# Side-chain edits at a nanobody's interface with a Pseudomonas peptidase inhibitor

Target, a Pseudomonas peptidase inhibitor: MPNNPDQCDVSVAQYTLGQKCTPELLEEVRALANGAPVRATGPTYPSTFDRRPRRINLHTNADRIIISIHCG

Starting nanobody (VHH): QVQLQESGGGLVQAGGSLRLSCAASGRTFSTLLMGWYRQAPGKEREFVATINKKGGILYADSVKGRFTISRDNAKNTVYLQMNSLKPEDTAVYYCAAIDPRRKGQQLRNPTIYDYWGQGTQVTVSS

Predicted starting complex, target first:
Amino acid sequence: MPNNPDQCDVSVAQYTLGQKCTPELLEEVRALANGAPVRATGPTYPSTFDRRPRRINLHTNADRIIISIHCG
Amino acid sequence: QVQLQESGGGLVQAGGSLRLSCAASGRTFSTLLMGWYRQAPGKEREFVATINKKGGILYADSVKGRFTISRDNAKNTVYLQMNSLKPEDTAVYYCAAIDPRRKGQQLRNPTIYDYWGQGTQVTVSS
Repeated sequence: MPNNPDQCDVSVAQYTLGQKCTPELLEEVRALANGAPVRATGPTYPSTFDRRPRRINLHTNADRIIISIHCG
Repeated sequence: QVQLQESGGGLVQAGGSLRLSCAASGRTFSTLLMGWYRQAPGKEREFVATINKKGGILYADSVKGRFTISRDNAKNTVYLQMNSLKPEDTAVYYCAAIDPRRKGQQLRNPTIYDYWGQGTQVTVSS
């Protein structure tokens, strides 16, 4: 899909699937996404109820391995 | 597959500037993640900069603010503009590329890159 300015671009973070999520990796993804907001989600991170369609979420398992990527 | 050729290296005085070019041939350039690495004598090859197909960029801390990577997909070329050069920047500079769809890659690690140029020497005199 072409870039949608109201949605994040998950493709810039696809390389992170299977990697351990670290603060350094989050900063790397922010840079590659031209400064878009990026966070980690999953069972070891606090839950939030906000939705930000331009934010990249790196969703992790209990070991903080990135298993999926979505906007929100 | 993909062939990469660097050019633009040379001898320059400290404080000077150089612009490196990396011409790519073969597979579709516009989809590749492109980067620059450098290697000084007796040292390990180190990350300099990378640029993805959408223009997102990483720099090594040692070059941030002085070097600028860019790409021109119409010319299948990636550039490294190097300003405020220091003797510590003396090295062979290598262009590298990888298909970004590979999972689990640490982009600052040179061992993951599939395609490399032959290098161009940059020498910064004091």

The target site combines helical residues (Ser11, Val12, Gln14, Tyr15, Glu28, Ala31, Leu32) with loop residues (Asn3, Asp9, Leu17, Gln19, Asn34), mixing hydrophobic surface with polar and acidic groups. The nanobody reaches it through its CDR2 and CDR3 loops. Residues are numbered sequentially along each chain, without an antibody numbering scheme.

All structures here are computed, and each edit's effect is inferred from a predicted interface, not measured. Every design is made from, and compared with, the template: the best sequence so far.

## 1. Glycine 104 to valine

In the binder's CDR3, Gly104 forms backbone-to-backbone hydrogen bonds with target Tyr15 and Leu17. With valine here, predicted affinity is lower, and glycine stays. The design has no reliable pose, but a branched side chain probably gets in the way where the main chains come so close.

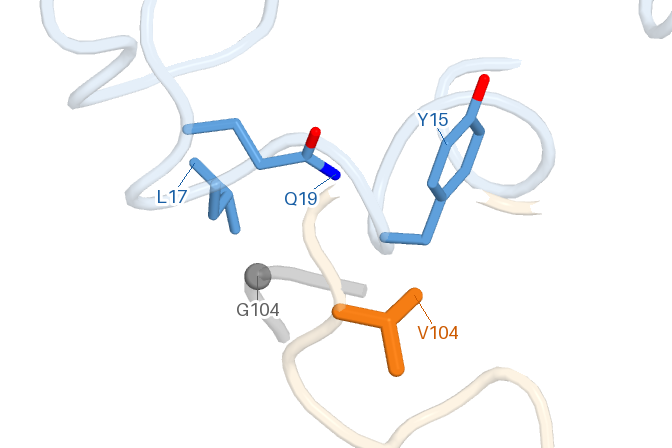
Glycine 104 to valine, overlaid on the template pose, with the old residue gray, the new one orange, and target Tyr15, Leu17 and Gln19 blue. Only one of the repeated predictions is pictured each time, with dashes for its possible hydrogen bonds; the text goes by what most predictions agree on, which may be fewer bonds.

## 2. Glutamine 105 to tyrosine

Binder Gln105 uses its backbone to hydrogen-bond with target Gln19 and the main chain of Tyr15. Tyrosine leaves predicted affinity about the same and is not adopted.

The backbone bonds persist, and the new ring rests against target Tyr15. Binder Lys103 also gains contact with target Gln14, and binder Leu107 with target Leu32. Extra contacts do not necessarily bring a better prediction.

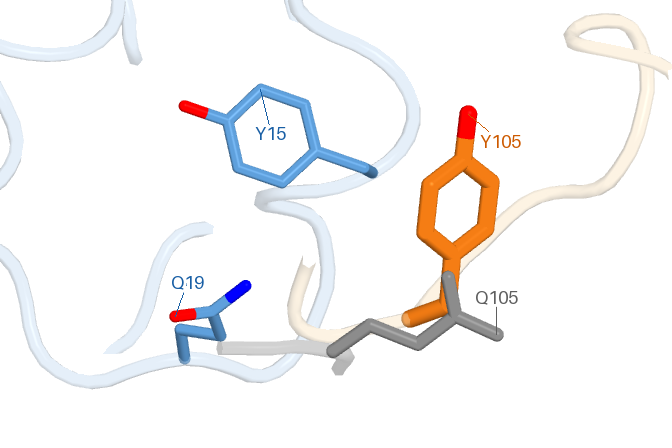
Glutamine 105 to tyrosine, beside target Tyr15 and Gln19.

## 3. Leucine 58 to serine and leucine 107 to asparagine

Leu58 in CDR2 lies against target Glu28, while Leu107 in CDR3 leans on target Tyr15. The design with both replaced is expected to be a weaker binder, so the leucines remain.

It cannot be placed confidently on the target. Small polar residues probably give up useful hydrophobic packing, though this pair alone cannot show what each edit costs.

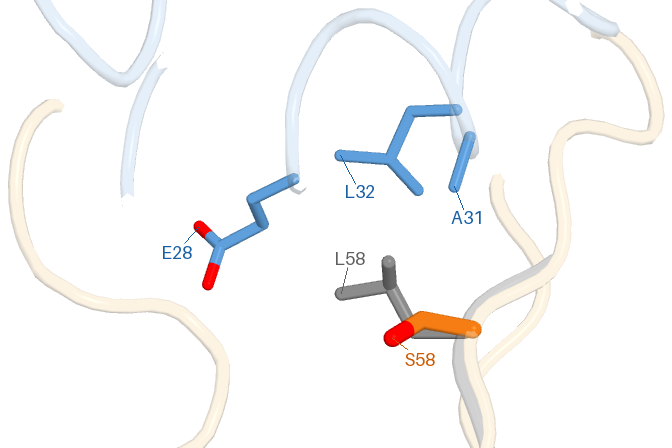
Leucine 58 to serine, overlaid on the template pose near target Glu28, Ala31 and Leu32.

## 4. Glycine 55 to serine and glycine 56 to isoleucine

Both CDR2 glycines brush target Asn34, and Gly56 also grazes Ala31 and Leu32. Predicted affinity falls when they are replaced together, and the template is unchanged.

No dependable pose emerges. The added side chains may crowd the target, or the loop may need backbone angles that glycine adopts most easily.

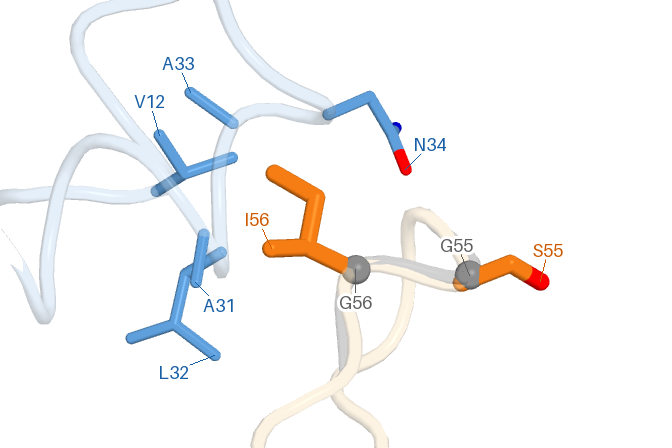
Glycine 55 to serine and glycine 56 to isoleucine, overlaid on the template pose near target Val12, Ala31, Leu32 and Asn34.

## 5. Isoleucine 57 to valine and glutamine 105 to valine

Ile57 in CDR2 makes only glancing contact with target Ala31 and Leu32, while binder Gln105 supplies backbone bonds to target Tyr15 and Gln19. With both valines, the design is expected to be a stronger binder and becomes the template.

The contacts at both positions are unchanged, so they do not explain the gain. Valine favors an extended backbone and might steady the bonding geometry at 105, but neither edit can be credited separately.

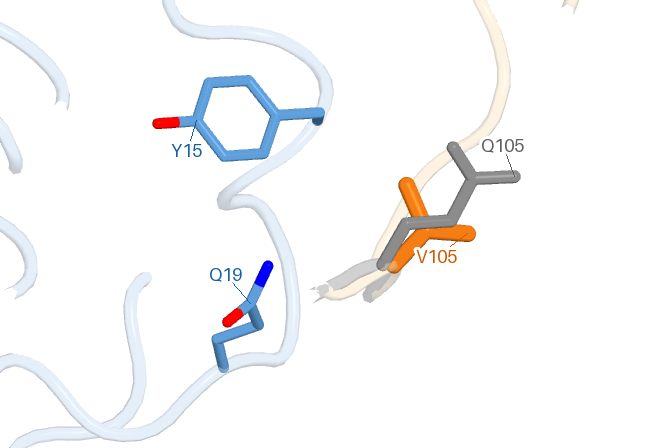
Glutamine 105 to valine, with target Tyr15 and Gln19.

## 6. Leucine 107 to asparagine

Binder Leu107, which sits against target Tyr15, is now edited alone. Predicted affinity is far lower, and leucine is retained.

The modelled placement is uncertain. Asparagine has a similar branched shape but ends in a polar amide, which suggests that the tyrosine needs a hydrophobic partner here.

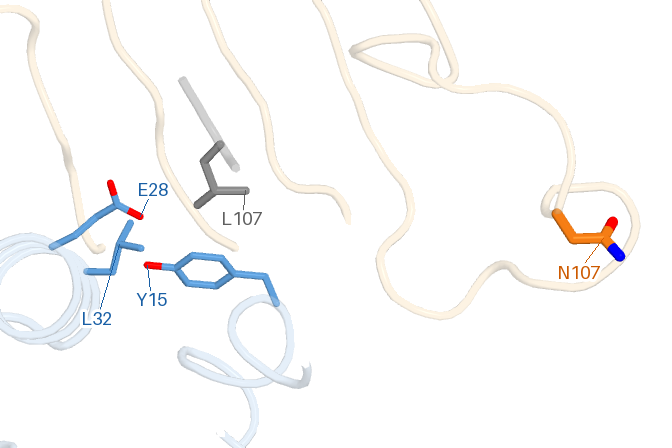
Leucine 107 to asparagine, overlaid on the template pose among target Tyr15, Glu28 and Leu32.

## 7. Asparagine 52 to isoleucine and leucine 58 to asparagine

In CDR2, Asn52 hydrogen-bonds to the backbone of target Leu32, and Leu58 rests on target Glu28. This design is expected to be a much weaker binder and is set aside.

There is no trustworthy pose to inspect. Isoleucine's side chain cannot make the hydrogen bond, and asparagine is a poor substitute for a nonpolar surface, so either edit or both could be responsible.

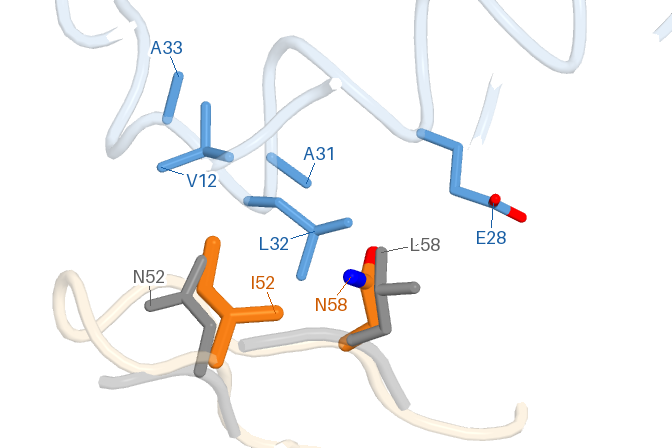
Asparagine 52 to isoleucine and leucine 58 to asparagine, overlaid on the template pose near target Val12, Glu28 and Leu32.

## 8. Glycine 104 to histidine

Histidine replaces the CDR3 glycine that pairs with the backbone of target Tyr15 and Leu17. Predicted affinity drops, so the template keeps Gly104.

The complex is not confidently modelled. Histidine is more polar than valine and branches farther from the backbone, so their shared problem is probably bulk or lost backbone freedom.

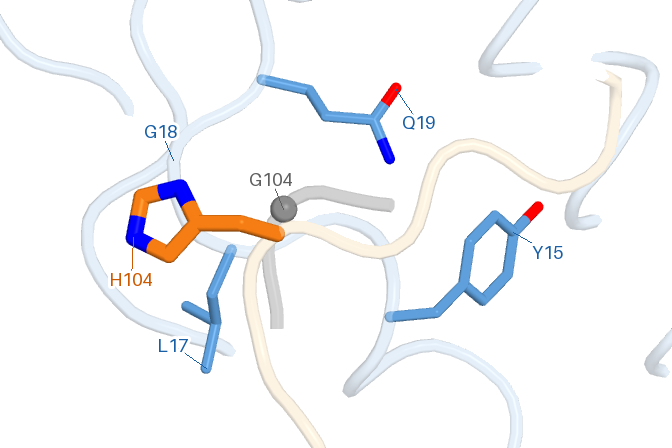
Glycine 104 to histidine, with target Tyr15, Leu17, Gly18 and Gln19.

## 9. Lysine 103 to valine

Lys103 in CDR3 lies against target Leu17. Predicted affinity is higher with valine, and the edit is carried forward.

Val103 contacts target Gln14 as well as Leu17. The lysine has no salt bridge to lose, and a compact hydrophobic group likely covers this spot without the cost of restraining a long, charged chain.

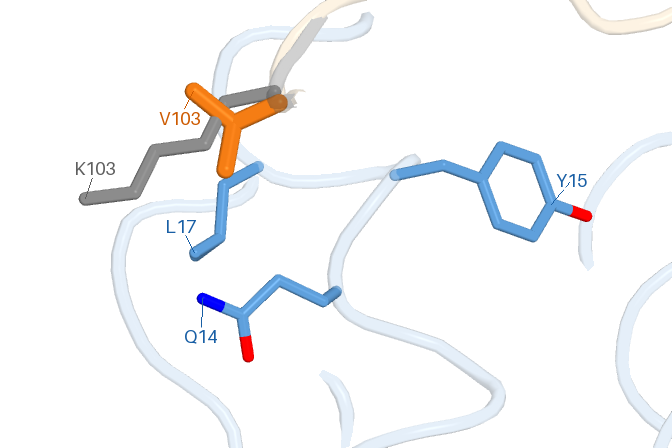
Lysine 103 to valine, beside target Gln14, Tyr15 and Leu17.

## 10. Valine 57 to methionine

Binder Val57 only skims target Ala31 and Leu32. Methionine makes no appreciable difference to predicted affinity, so valine stays.

Met57 keeps the same light contacts, while a hydrogen bond from binder Lys54 to target Asn3 disappears. Position 57 seems peripheral enough to accept several hydrophobic shapes.

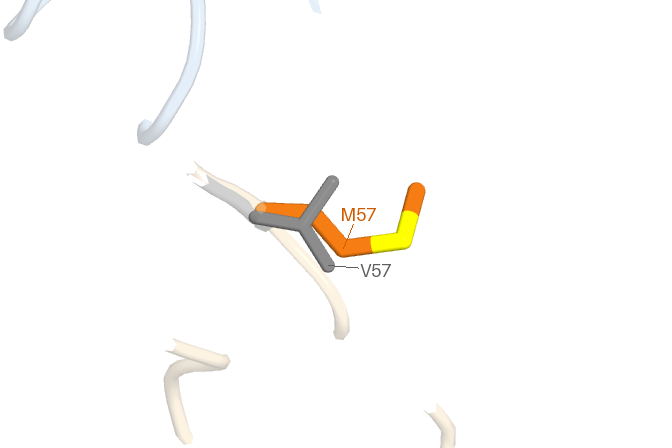
Valine 57 to methionine, with no target residue near enough to draw.

## 11. Glycine 104 to leucine

This design puts leucine where binder Gly104 bonds to the main chain of target Tyr15 and Leu17. It is expected to be a far weaker binder and is dropped.

No convincing pose is found. Valine, histidine and leucine all compare poorly with glycine, consistent with a close backbone pairing that leaves little room for a side chain.

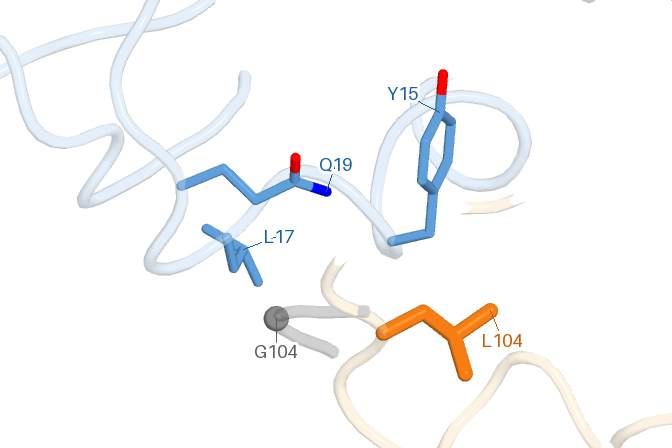
Glycine 104 to leucine, with target Tyr15, Leu17 and Gln19.

## 12. Valine 103 to tryptophan

Binder Val103 nestles against target Gln14 and Leu17. Tryptophan lowers predicted affinity sharply, and valine is kept.

Trp103 touches the same residues, so the contacts alone do not explain the loss. The large indole may be hard to fit without straining the adjacent backbone pairing.

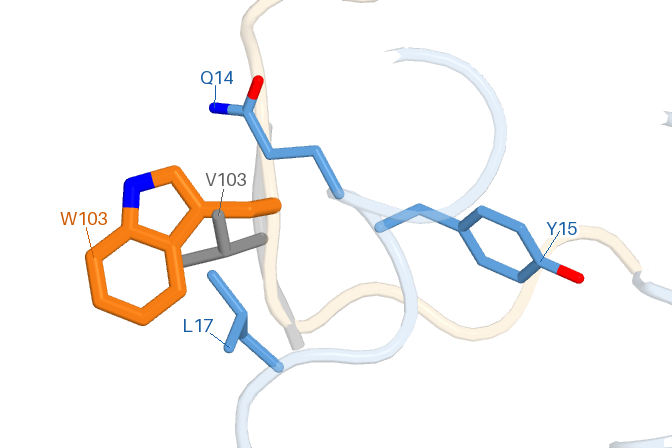
Valine 103 to tryptophan, beside target Gln14, Tyr15 and Leu17.

## 13. Lysine 53 to serine and arginine 108 to serine

Lys53 in CDR2 just reaches target Ser11, and Arg108 in CDR3 forms a salt bridge with target Glu28. With serine at both positions, predicted affinity is much lower, and neither edit is kept.

Neither serine holds a consistent contact with the target. Losing the salt bridge is a plausible cause, but its effect cannot be separated from that of shortening residue 53.

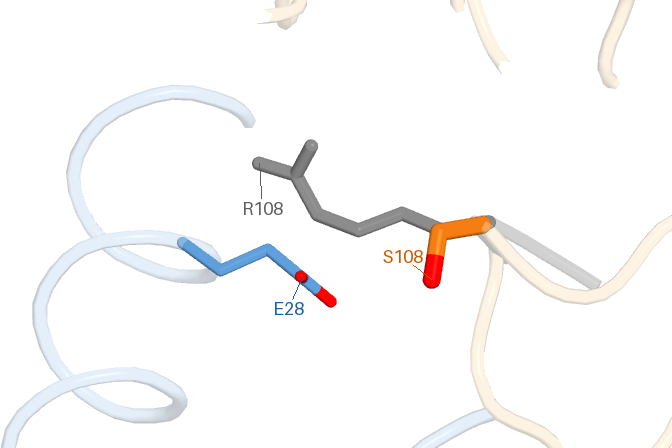
Arginine 108 to serine, with target Glu28.

## 14. Threonine 50 to tryptophan and glycine 56 to serine

In CDR2, Thr50 has no persistent target contact, while Gly56 lightly meets target Ala31, Leu32 and Asn34. The combination is expected to be a much weaker binder, leaving the template as it is.

Its pose is too uncertain to read. Tryptophan could disturb the base of the loop, and serine could alter the turn at 56.

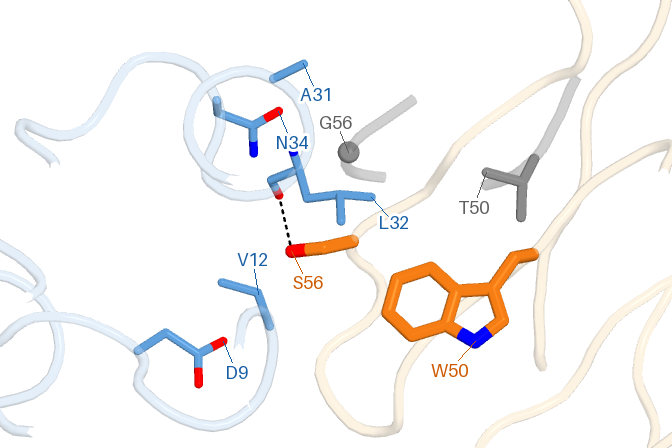
Threonine 50 to tryptophan and glycine 56 to serine, with target Asp9, Val12, Ala31, Leu32 and Asn34.

## 15. Leucine 58 to glycine

In the current template, binder Leu58 presses against both Glu28 and Leu32 of the target. Removing its side chain brings a large fall in predicted affinity, so leucine stays.

The design lacks a reliable placement. Glycine offers no side chain to cover the helix and may also loosen the binder's backbone. This single edit supports a role for Leu58 that the paired edits of designs 3 and 7 could only suggest.

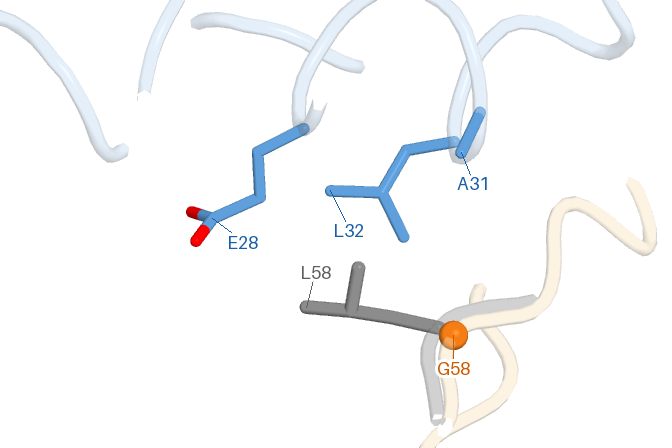
Leucine 58 to glycine, overlaid on the template pose near target Glu28, Ala31 and Leu32.

## 16. Glycine 56 to leucine

Binder Gly56, in faint contact with target Ala31, Leu32 and Asn34, is edited by itself. Predicted affinity is far lower with leucine, and the edit is discarded.

As in the other designs that replace Gly56, the pose is unresolved. Glycine may be what lets the loop turn close to the end of the target helix, so a light contact need not mean spare room.

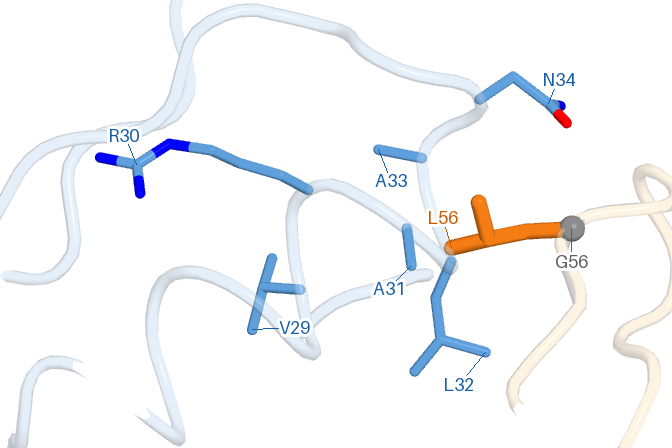
Glycine 56 to leucine, overlaid on the template pose beside target Val29 through Asn34.

## 17. Lysine 53 to glutamine

Binder Lys53 has only marginal contact with target Ser11. The glutamine design is expected to be a stronger binder and takes over as the template.

Gln53 hydrogen-bonds to Ser11, and neighboring binder Lys54 gains packing against target Asp9 and Val12. The neutral amide probably suits the serine hydroxyl in reach and geometry, helping this part of CDR2 settle.

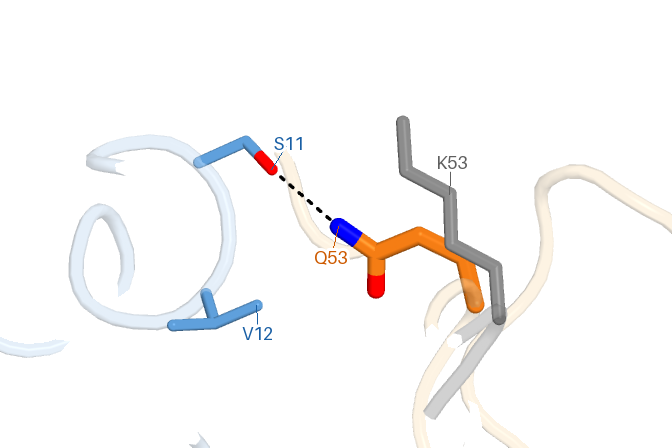
Lysine 53 to glutamine, with target Ser11 and Val12.

## 18. Arginine 102 to glutamate

Arg102 in CDR3 grazes target Gln14 and Tyr15. Reversing its charge gives lower predicted affinity, so arginine remains.

Glu102 makes the same slight contacts, which leaves the result unexplained by packing. One possibility is that a negative charge is less welcome near a site containing Asp9 and Glu28.

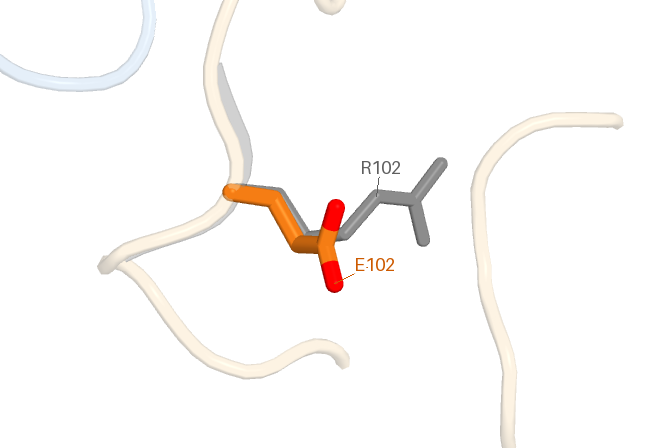
Arginine 102 to glutamate, with no target residue close enough to show.

## The best design and what the target wants

The best sequence overall is design 17: QVQLQESGGGLVQAGGSLRLSCAASGRTFSTLLMGWYRQAPGKEREFVATINQKGGVLYADSVKGRFTISRDNAKNTVYLQMNSLKPEDTAVYYCAAIDPRRVGVQLRNPTIYDYWGQGTQVTVSS

It differs from the start by lysine 53 to glutamine, isoleucine 57 to valine, lysine 103 to valine and glutamine 105 to valine. Its predicted affinity is far higher than the start's, and its interface is modelled with confidence.

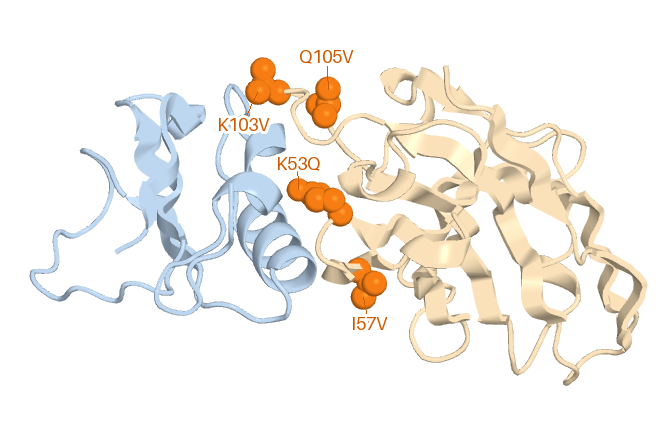
The final complex, with the target pale blue, the binder pale orange and the side chains that differ from the start as orange spheres.

In CDR3, the predictions favor a close backbone fit, with Gly104 and Val105 bonding to the target stretch that holds Tyr15, Leu17 and Gln19. Modest hydrophobic side chains flank it: Val103 against target Gln14 and Leu17, and Leu107 against target Tyr15. Arg108 supplies a positive partner for target Glu28, although it is never edited alone.

In CDR2, they favor leucine at 58 against target Glu28 and Leu32, glycine at 56, and an amide at 53 that reaches target Ser11. The modelled interface also keeps binder Asn52 bonded to the backbone of target Leu32 and binder Lys54 paired with target Asp9, though their separate contributions are untested.

Binder positions 57 and 105 appear to allow some variety. The predictions argue against replacing the glycines at 56 and 104, trading the leucines at 58 and 107 for tiny or polar residues, putting something as large as tryptophan at 103, or reversing the charge at 102.